The target is the chromophore lyase CpcS/CpeS from an unclassified Synechococcus.

Target sequence: MTDAFPPTSAAEVLALCDGAWMSLRSQLQPADSDEGWHTSEKGELKLSWTASENSDELGRMEATPPSGQSTVLTFWADGRLEGSGGQKGRWELQVGSRLVLIHSDGELRIEESISFTKPNLRLRNLLIWKGEQLQGSQFCSEIRRVSKPSS

Starting minibinder: SVSERIIEAFEEALEKIAGPYDDPDLADQFDEEMWDILEDLSYAHNLAVFAAAGDPSAKKALEEFAKSDKEVVRDFAKELLEILEEAESQ

The predicted pose of the binder on its target:
Amino acid sequence: MTDAFPPTSAAEVLALCDGAWMSLRSQLQPADSDEGWHTSEKGELKLSWTASENSDELGRMEATPPSGQSTVLTFWADGRLEGSGGQKGRWELQVGSRLVLIHSDGELRIEESISFTKPNLRLRNLLIWKGEQLQGSQFCSEIRRVSKPSS
Amino acid sequence: SVSERIIEAFEEALEKIAGPYDDPDLADQFDEEMWDILEDLSYAHNLAVFAAAGDPSAKKALEEFAKSDKEVVRDFAKELLEILEEAESQ
């Protein structure tokens, strides 16, 4: 099923994530200063999707960020999300095939939205809330890389 | 929604600097100027999210992006400000 776009299920969205991506991560955590606290980093993000043969599990996503260690997220068919470090959350597919991941870190609620406007352009927005107070926003623009033939 | 409109505006702006970005080689062909524009667009996006949440400093900063000498960035920031104003007037 290599030509289907846009994806219409969580499994199809997750399968489309598979690949190596040049990722530009921009984040903002404003304080009381007019300067704001904005950082921007470019690097390669590698995502490896392994679909599950078990009907209870969609599969596992191994994410290798530009720096830092690989992590694994398990996506369960009933909407549960589990990280390799024991993190727990939920996923949900919203209108427009936007995949939303929601989890908590102490008093913070973290909501990540993943979508594709083209097969090779992946957009992510991560919002960090404390109650109703927005604490941070990250926006990632990710363009698929391809290995060139050696010849 | 406001979020959907912002993302649609971002996609439109990105297409102006990348053309058809369904080419998997595009990431290797993105030059420094294209990445700089993408960074400005991403920053403006984050400012719009905070402005929508009521942060007046974020809105002021976004207004400065609407004066950018980079046409794509300037046009994007102006569209974001229009989206925010329309949401506020309802």

Every structure and outcome here is a computed prediction, and no binding was measured.

## Mutant 1: L14F and H45M

Binder Leu14, in the first helix, rests against target Leu121, while His45, in the second, contacts target Phe139. Swapping both leaves the modelled interface about level with the starting design, which remains the current lead. Phe14 also reaches target Ile143, and Met45 keeps the Phe139 contact, but binder Tyr21 leaves target Lys118 and Leu121, possibly offsetting the extra packing.

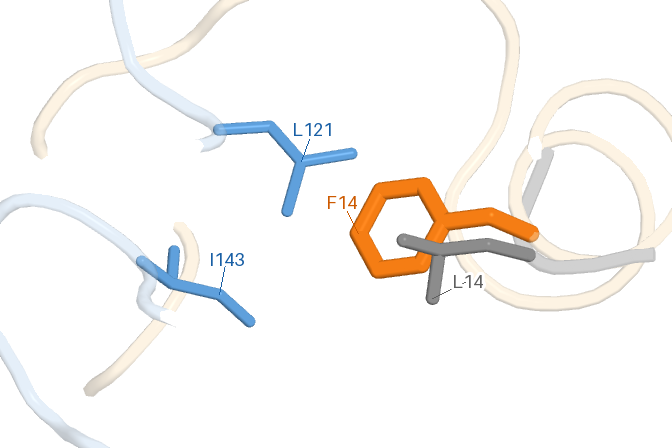
L14F beside target Leu121 and Ile143, with the old side chain gray, the new one orange and target residues blue. Dashes in these pictures mark polar contacts in a single prediction; only those that persist from model to model count as bonds in the text.

## Mutant 2: F50R

Binder Phe50, in the second helix, lies across target Leu28, Pro30 and the stretch from Leu134 to Ser137. Arginine here is a predicted loss. It meets target Trp37 and hydrogen-bonds to the Gln29 backbone, but abandons that whole stretch. A charged tip probably suits this largely nonpolar patch poorly.

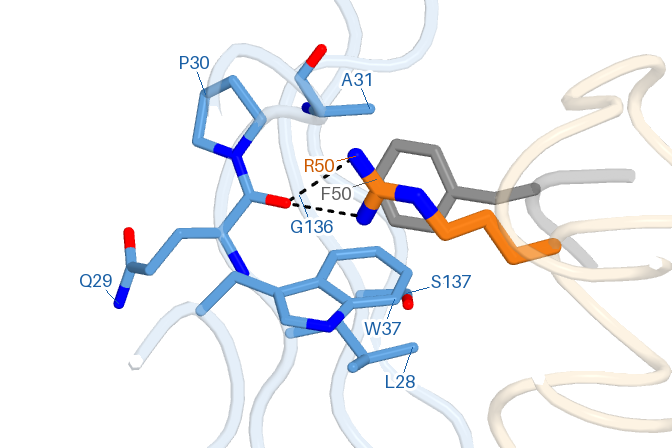
F50R among target residues including Leu28, Pro30 and Trp37.

## Mutant 3: P24V and F30Y

In the binder's loop between the helices, Pro24 touches target Val146 and Phe30 touches target Ile143. With both changes, the modelled interface deteriorates. Neither new residue holds a steady contact, and binder Asp28 loses its salt bridge to target Arg145. Losing proline's rigidity or adding a hydroxyl could each unsettle the loop.

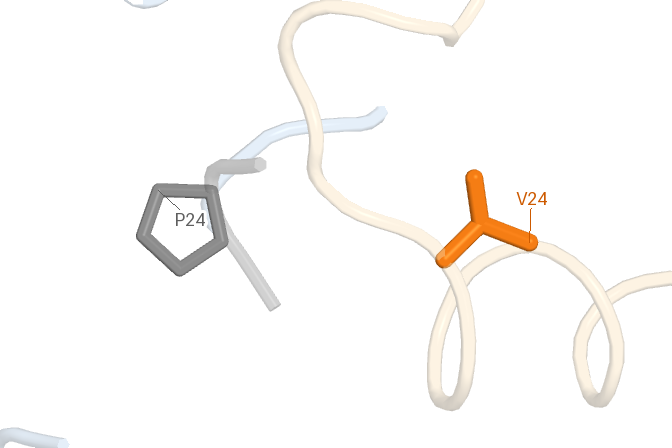
P24V, with the old binder overlaid on the new pose and no target residue near enough to draw.

## Mutant 4: L14F and F50W

This mutant enlarges binder Leu14, on target Leu121, and Phe50, on the patch around target Leu28 and Leu134. The prediction is essentially unchanged, so neither change is kept. Phe14 adds target Leu123, while Trp50 covers the old patch, adds Gln29 and Trp37, and hydrogen-bonds to Ser137. The larger rings seem to fit, but binder Tyr21 and Pro24 lose contacts.

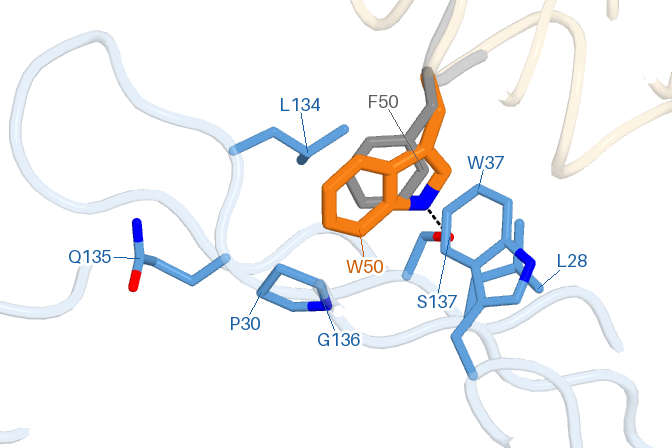
F50W with target residues including Leu28, Trp37, Leu134 and Ser137.

## Mutant 5: D25G and Y43Q

Binder loop residue Asp25 only grazes target Val146 and Lys148, and Tyr43, in the second helix, leans on target His38. The pair makes no appreciable predicted difference and is set aside. Gly25 still brushes Val146 and Gln43 still meets His38, suggesting that neither original side chain is essential here.

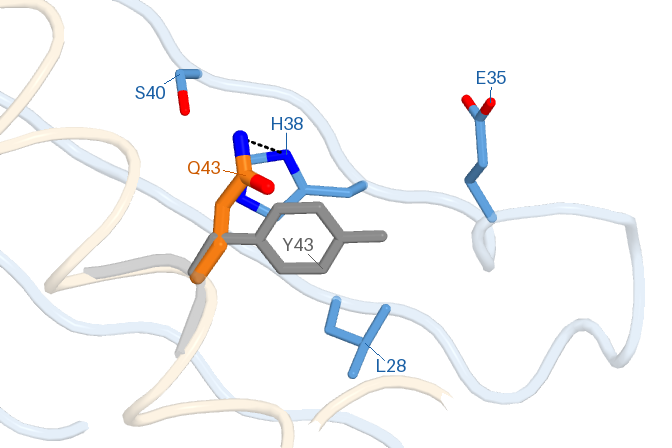
Y43Q near target Leu28, Glu35, His38 and Ser40.

## Mutant 6: I7E

Binder Ile7, in the first helix, has no steady contact with the target. With glutamate there, the modelled interface improves, and this becomes the current lead. Glu7 only skims target Arg98 and Asn125, though a negative charge near arginine plausibly helps. Elsewhere, binder Asp22 settles against target Lys118, Pro119 and the Asn120 backbone as binder Tyr21 withdraws.

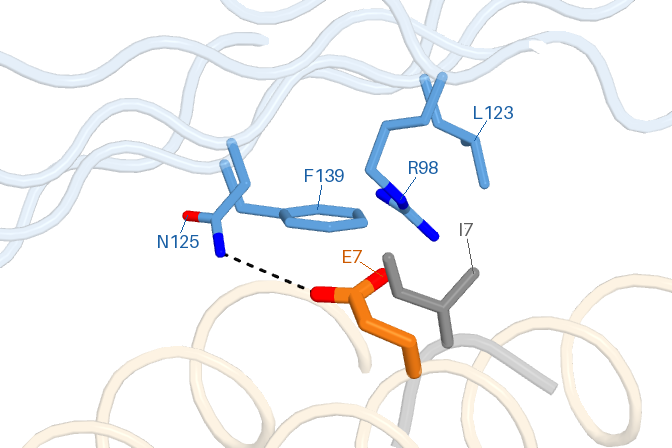
I7E with target Arg98, Leu123, Asn125 and Phe139.

## Mutant 7: L26V and Y43I

In the current lead, binder loop residue Leu26 sits against target Ile143, and Tyr43 against target His38. The result of these changes is a predicted loss. Ile43 retains His38, but the shorter Val26 hardly reaches Ile143, and binder Asp22 loses its hydrogen bonds to target Asn120. A looser loop may be responsible, though neither change is isolated.

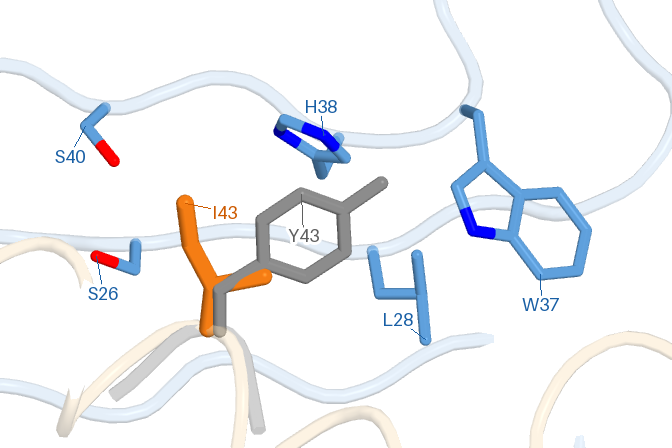
Y43I with target Ser26, Leu28, Trp37, His38 and Ser40.

## Mutant 8: L38I

Binder Leu38, in the second helix, contacts target Leu24 and Ser141. Its isomer makes the modelled interface deteriorate. Ile38 keeps only Leu24, and binder Asp22 sheds contacts. Shape probably matters here: isoleucine branches closer to the backbone and is less comfortable in a helix.

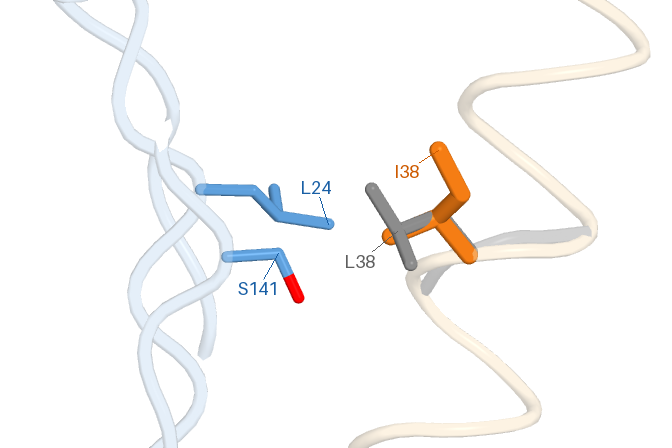
L38I beside target Leu24 and Ser141.

## Mutant 9: A27G and L38K

Binder Ala27, in the loop, nestles against target Ile143 and Arg145, while Leu38 meets target Leu24 and Ser141. Together the changes bring a predicted loss. Gly27 merely brushes target Met22. Lys38 keeps both partners but puts a charge beside nonpolar Leu24, so either change could be costly.

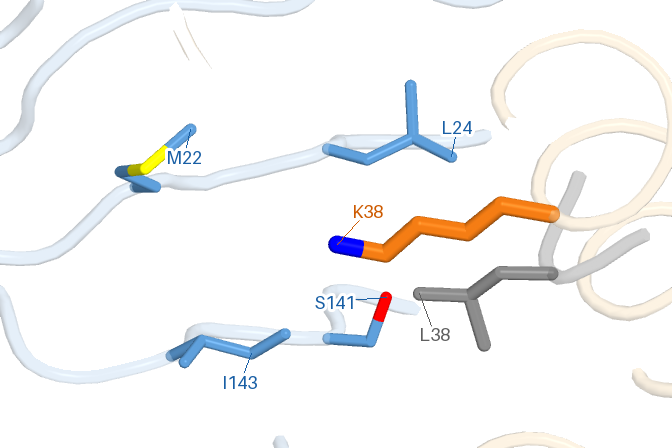
L38K with target Met22, Leu24, Ser141 and Ile143.

## Mutant 10: D22K and H45L

Binder loop residue Asp22 touches target Lys118 and Pro119 and hydrogen-bonds to Asn120, and His45 lies on target Phe139. The modelled interface deteriorates in this mutant. Leu45 stays on Phe139, whereas Lys22 finds no steady partner. Repulsion from Lys118 is a reasonable guess, although the leucine may contribute.

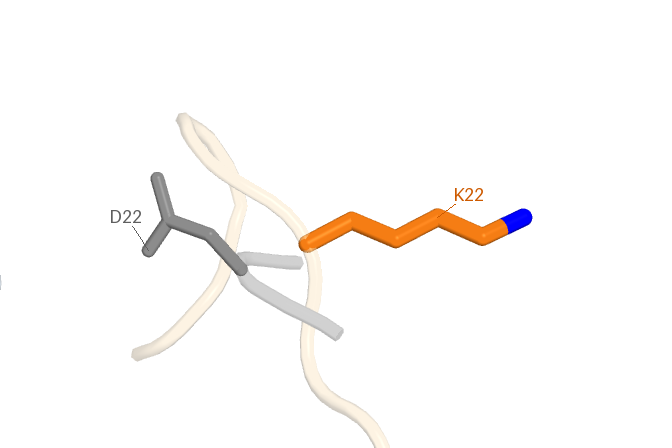
D22K, with the old binder superimposed on the new pose and no target residue close enough to show.

## Mutant 11: F30D

Aspartate replaces binder Phe30, whose ring rests on target Ile143. This is a predicted loss. Asp30 makes no lasting contact, and binder Tyr21 and Met34 move onto Ile143 instead. A small charged group is probably a poor cover for that hydrophobic side chain.

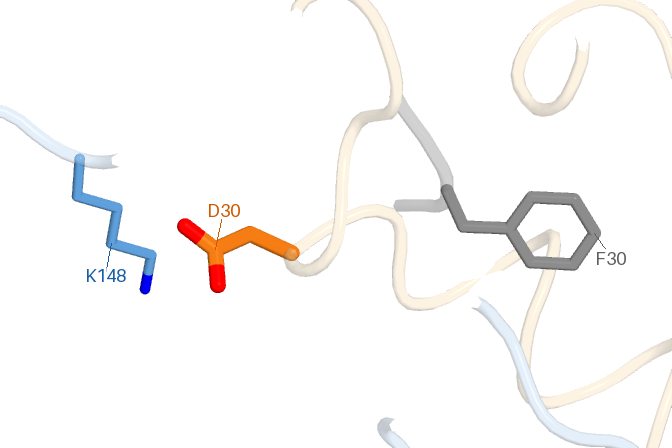
F30D and target Lys148, with the old binder overlaid on the new pose.

## Mutant 12: L26A and F30Y

Binder Leu26 and Phe30 both bear on target Ile143. Changing the two gives a predicted loss. Tyr30 holds on to Ile143 this time, but Ala26 only grazes target Asn120 and Val146. As with valine, shortening position 26 may weaken the packing, though the tyrosine could share the blame.

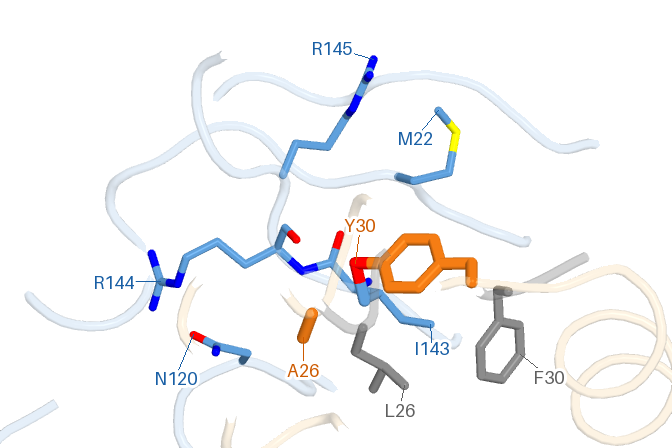
F30Y and L26A with target Met22, Asn120, Ile143, Arg144 and Arg145.

## Mutant 13: A27G

Here binder Ala27, which contacts target Ile143 and Arg145, becomes glycine with no accompanying change. The modelled interface deteriorates. Gly27 forms a backbone hydrogen bond with target Arg144, but that apparently cannot repay the missing methyl group and the added flexibility.

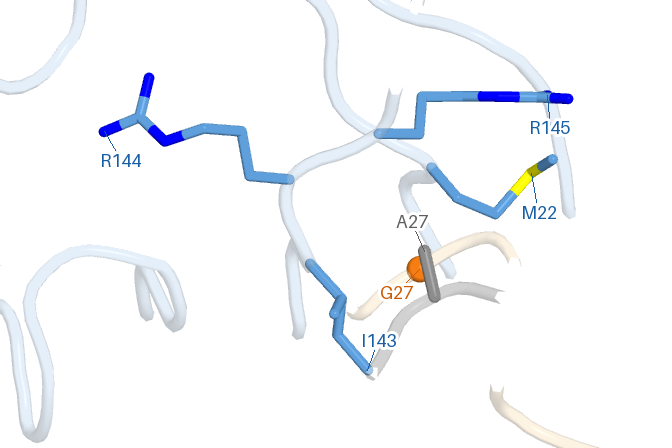
A27G near target Met22, Ile143, Arg144 and Arg145.

## Mutant 14: W35M

Binder Trp35, in the second helix, spans target Met22, Leu24, Lys42 and Ile143. Methionine yields a predicted loss. It keeps the first three partners but not Ile143, and binder Asp22 loses its hydrogen bonds to target Asn120. A broad, rigid ring likely fills this surface better than a thin chain.

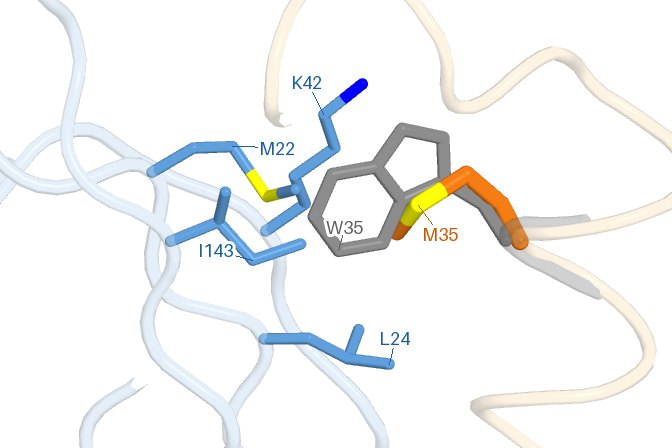
W35M with target Met22, Leu24, Lys42 and Ile143.

## Mutant 15: P24I and N46A

Binder Pro24 touches target Val146. Asn46, in the second helix, lies against target Leu28 and hydrogen-bonds to Ser137 and the Ser26 backbone. With both replaced, the modelled interface deteriorates. Ile24 scarcely reaches Val146, and Ala46 keeps only Leu28. The missing hydrogen bonds are a plausible cause, as is the loss of proline.

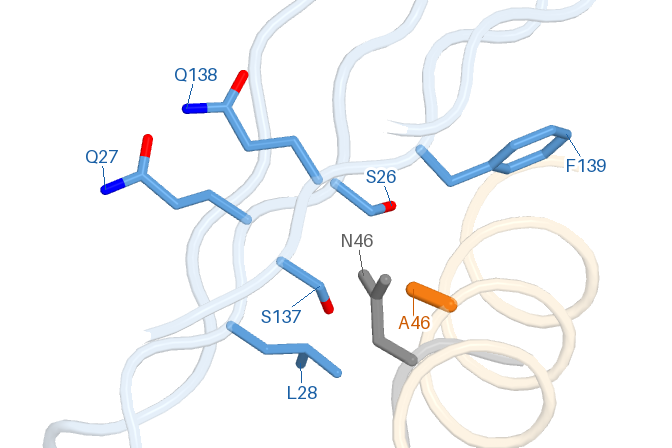
N46A among target residues including Ser26, Leu28 and Ser137.

## Mutant 16: D22I and F50M

Binder Asp22 sits on target Lys118 through Asn120, and Phe50 covers the patch around target Leu28 and Leu134. This pair produces a predicted gain and becomes the current lead. Ile22 lies against Lys118 and Asn120, hydrogen-bonding to the latter through its own backbone. Met50 retains Leu28, Pro30, Leu134 and Ser137.

Binder Glu7 also gains a hydrogen bond to target Ser115, while Trp35 leaves target Ile143 and Leu38 leaves target Ser141. Uncharged side chains may let the binder seat better, but similar shifts appear in less successful mutants, so the contacts do not fully explain the gain. Neither change can be credited alone.

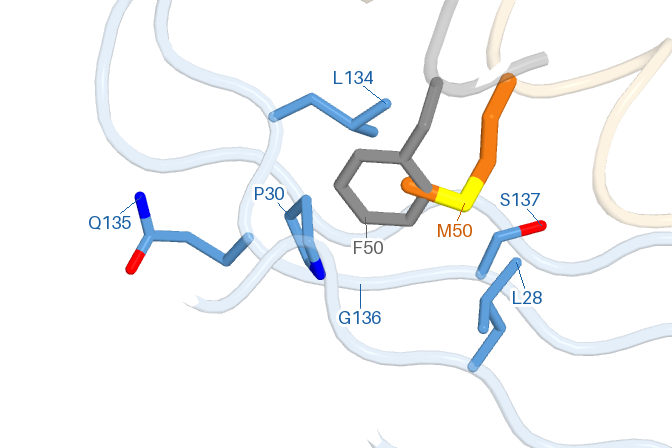
F50M with target residues including Leu28, Pro30, Leu134 and Ser137.

## What the predictions favor

The best design overall is mutant 16, carrying I7E, D22I and F50M. It is a predicted gain over the start, with a confidently modelled interface.

Final sequence: SVSERIEEAFEEALEKIAGPYIDPDLADQFDEEMWDILEDLSYAHNLAVMAAAGDPSAKKALEEFAKSDKEVVRDFAKELLEILEEAESQ

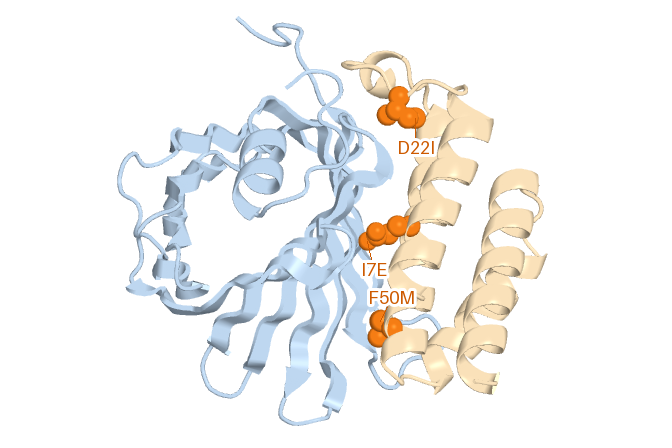
The final complex, with the target pale blue, the binder pale orange and the side chains that differ from the start as orange spheres.

The predictions favor hydrophobic coverage of the target's strands, supported by a few polar contacts. In the binder's first helix, Phe10 and Leu14 cover target Leu121, Leu123 and Phe139. Glutamate suits position 7, where the final model shows a salt bridge to target Arg98 and hydrogen bonds to Ser115 and Asn125.

In the second helix, they favor Trp35 and Leu38 over target Leu24, Asn46 bonding to target Ser26 and Ser137, and a sizeable nonpolar residue at 50. In the loop, they favor Ala27 and Phe30, with aspartate or isoleucine at 22. Pro24 and Leu26 look worth keeping too, although they, like Asn46, were changed only in pairs.

The changes to avoid, on these predictions, are arginine at binder position 50, aspartate at 30, glycine at 27, methionine at 35 and isoleucine at 38, and more tentatively lysine at 22 or 38.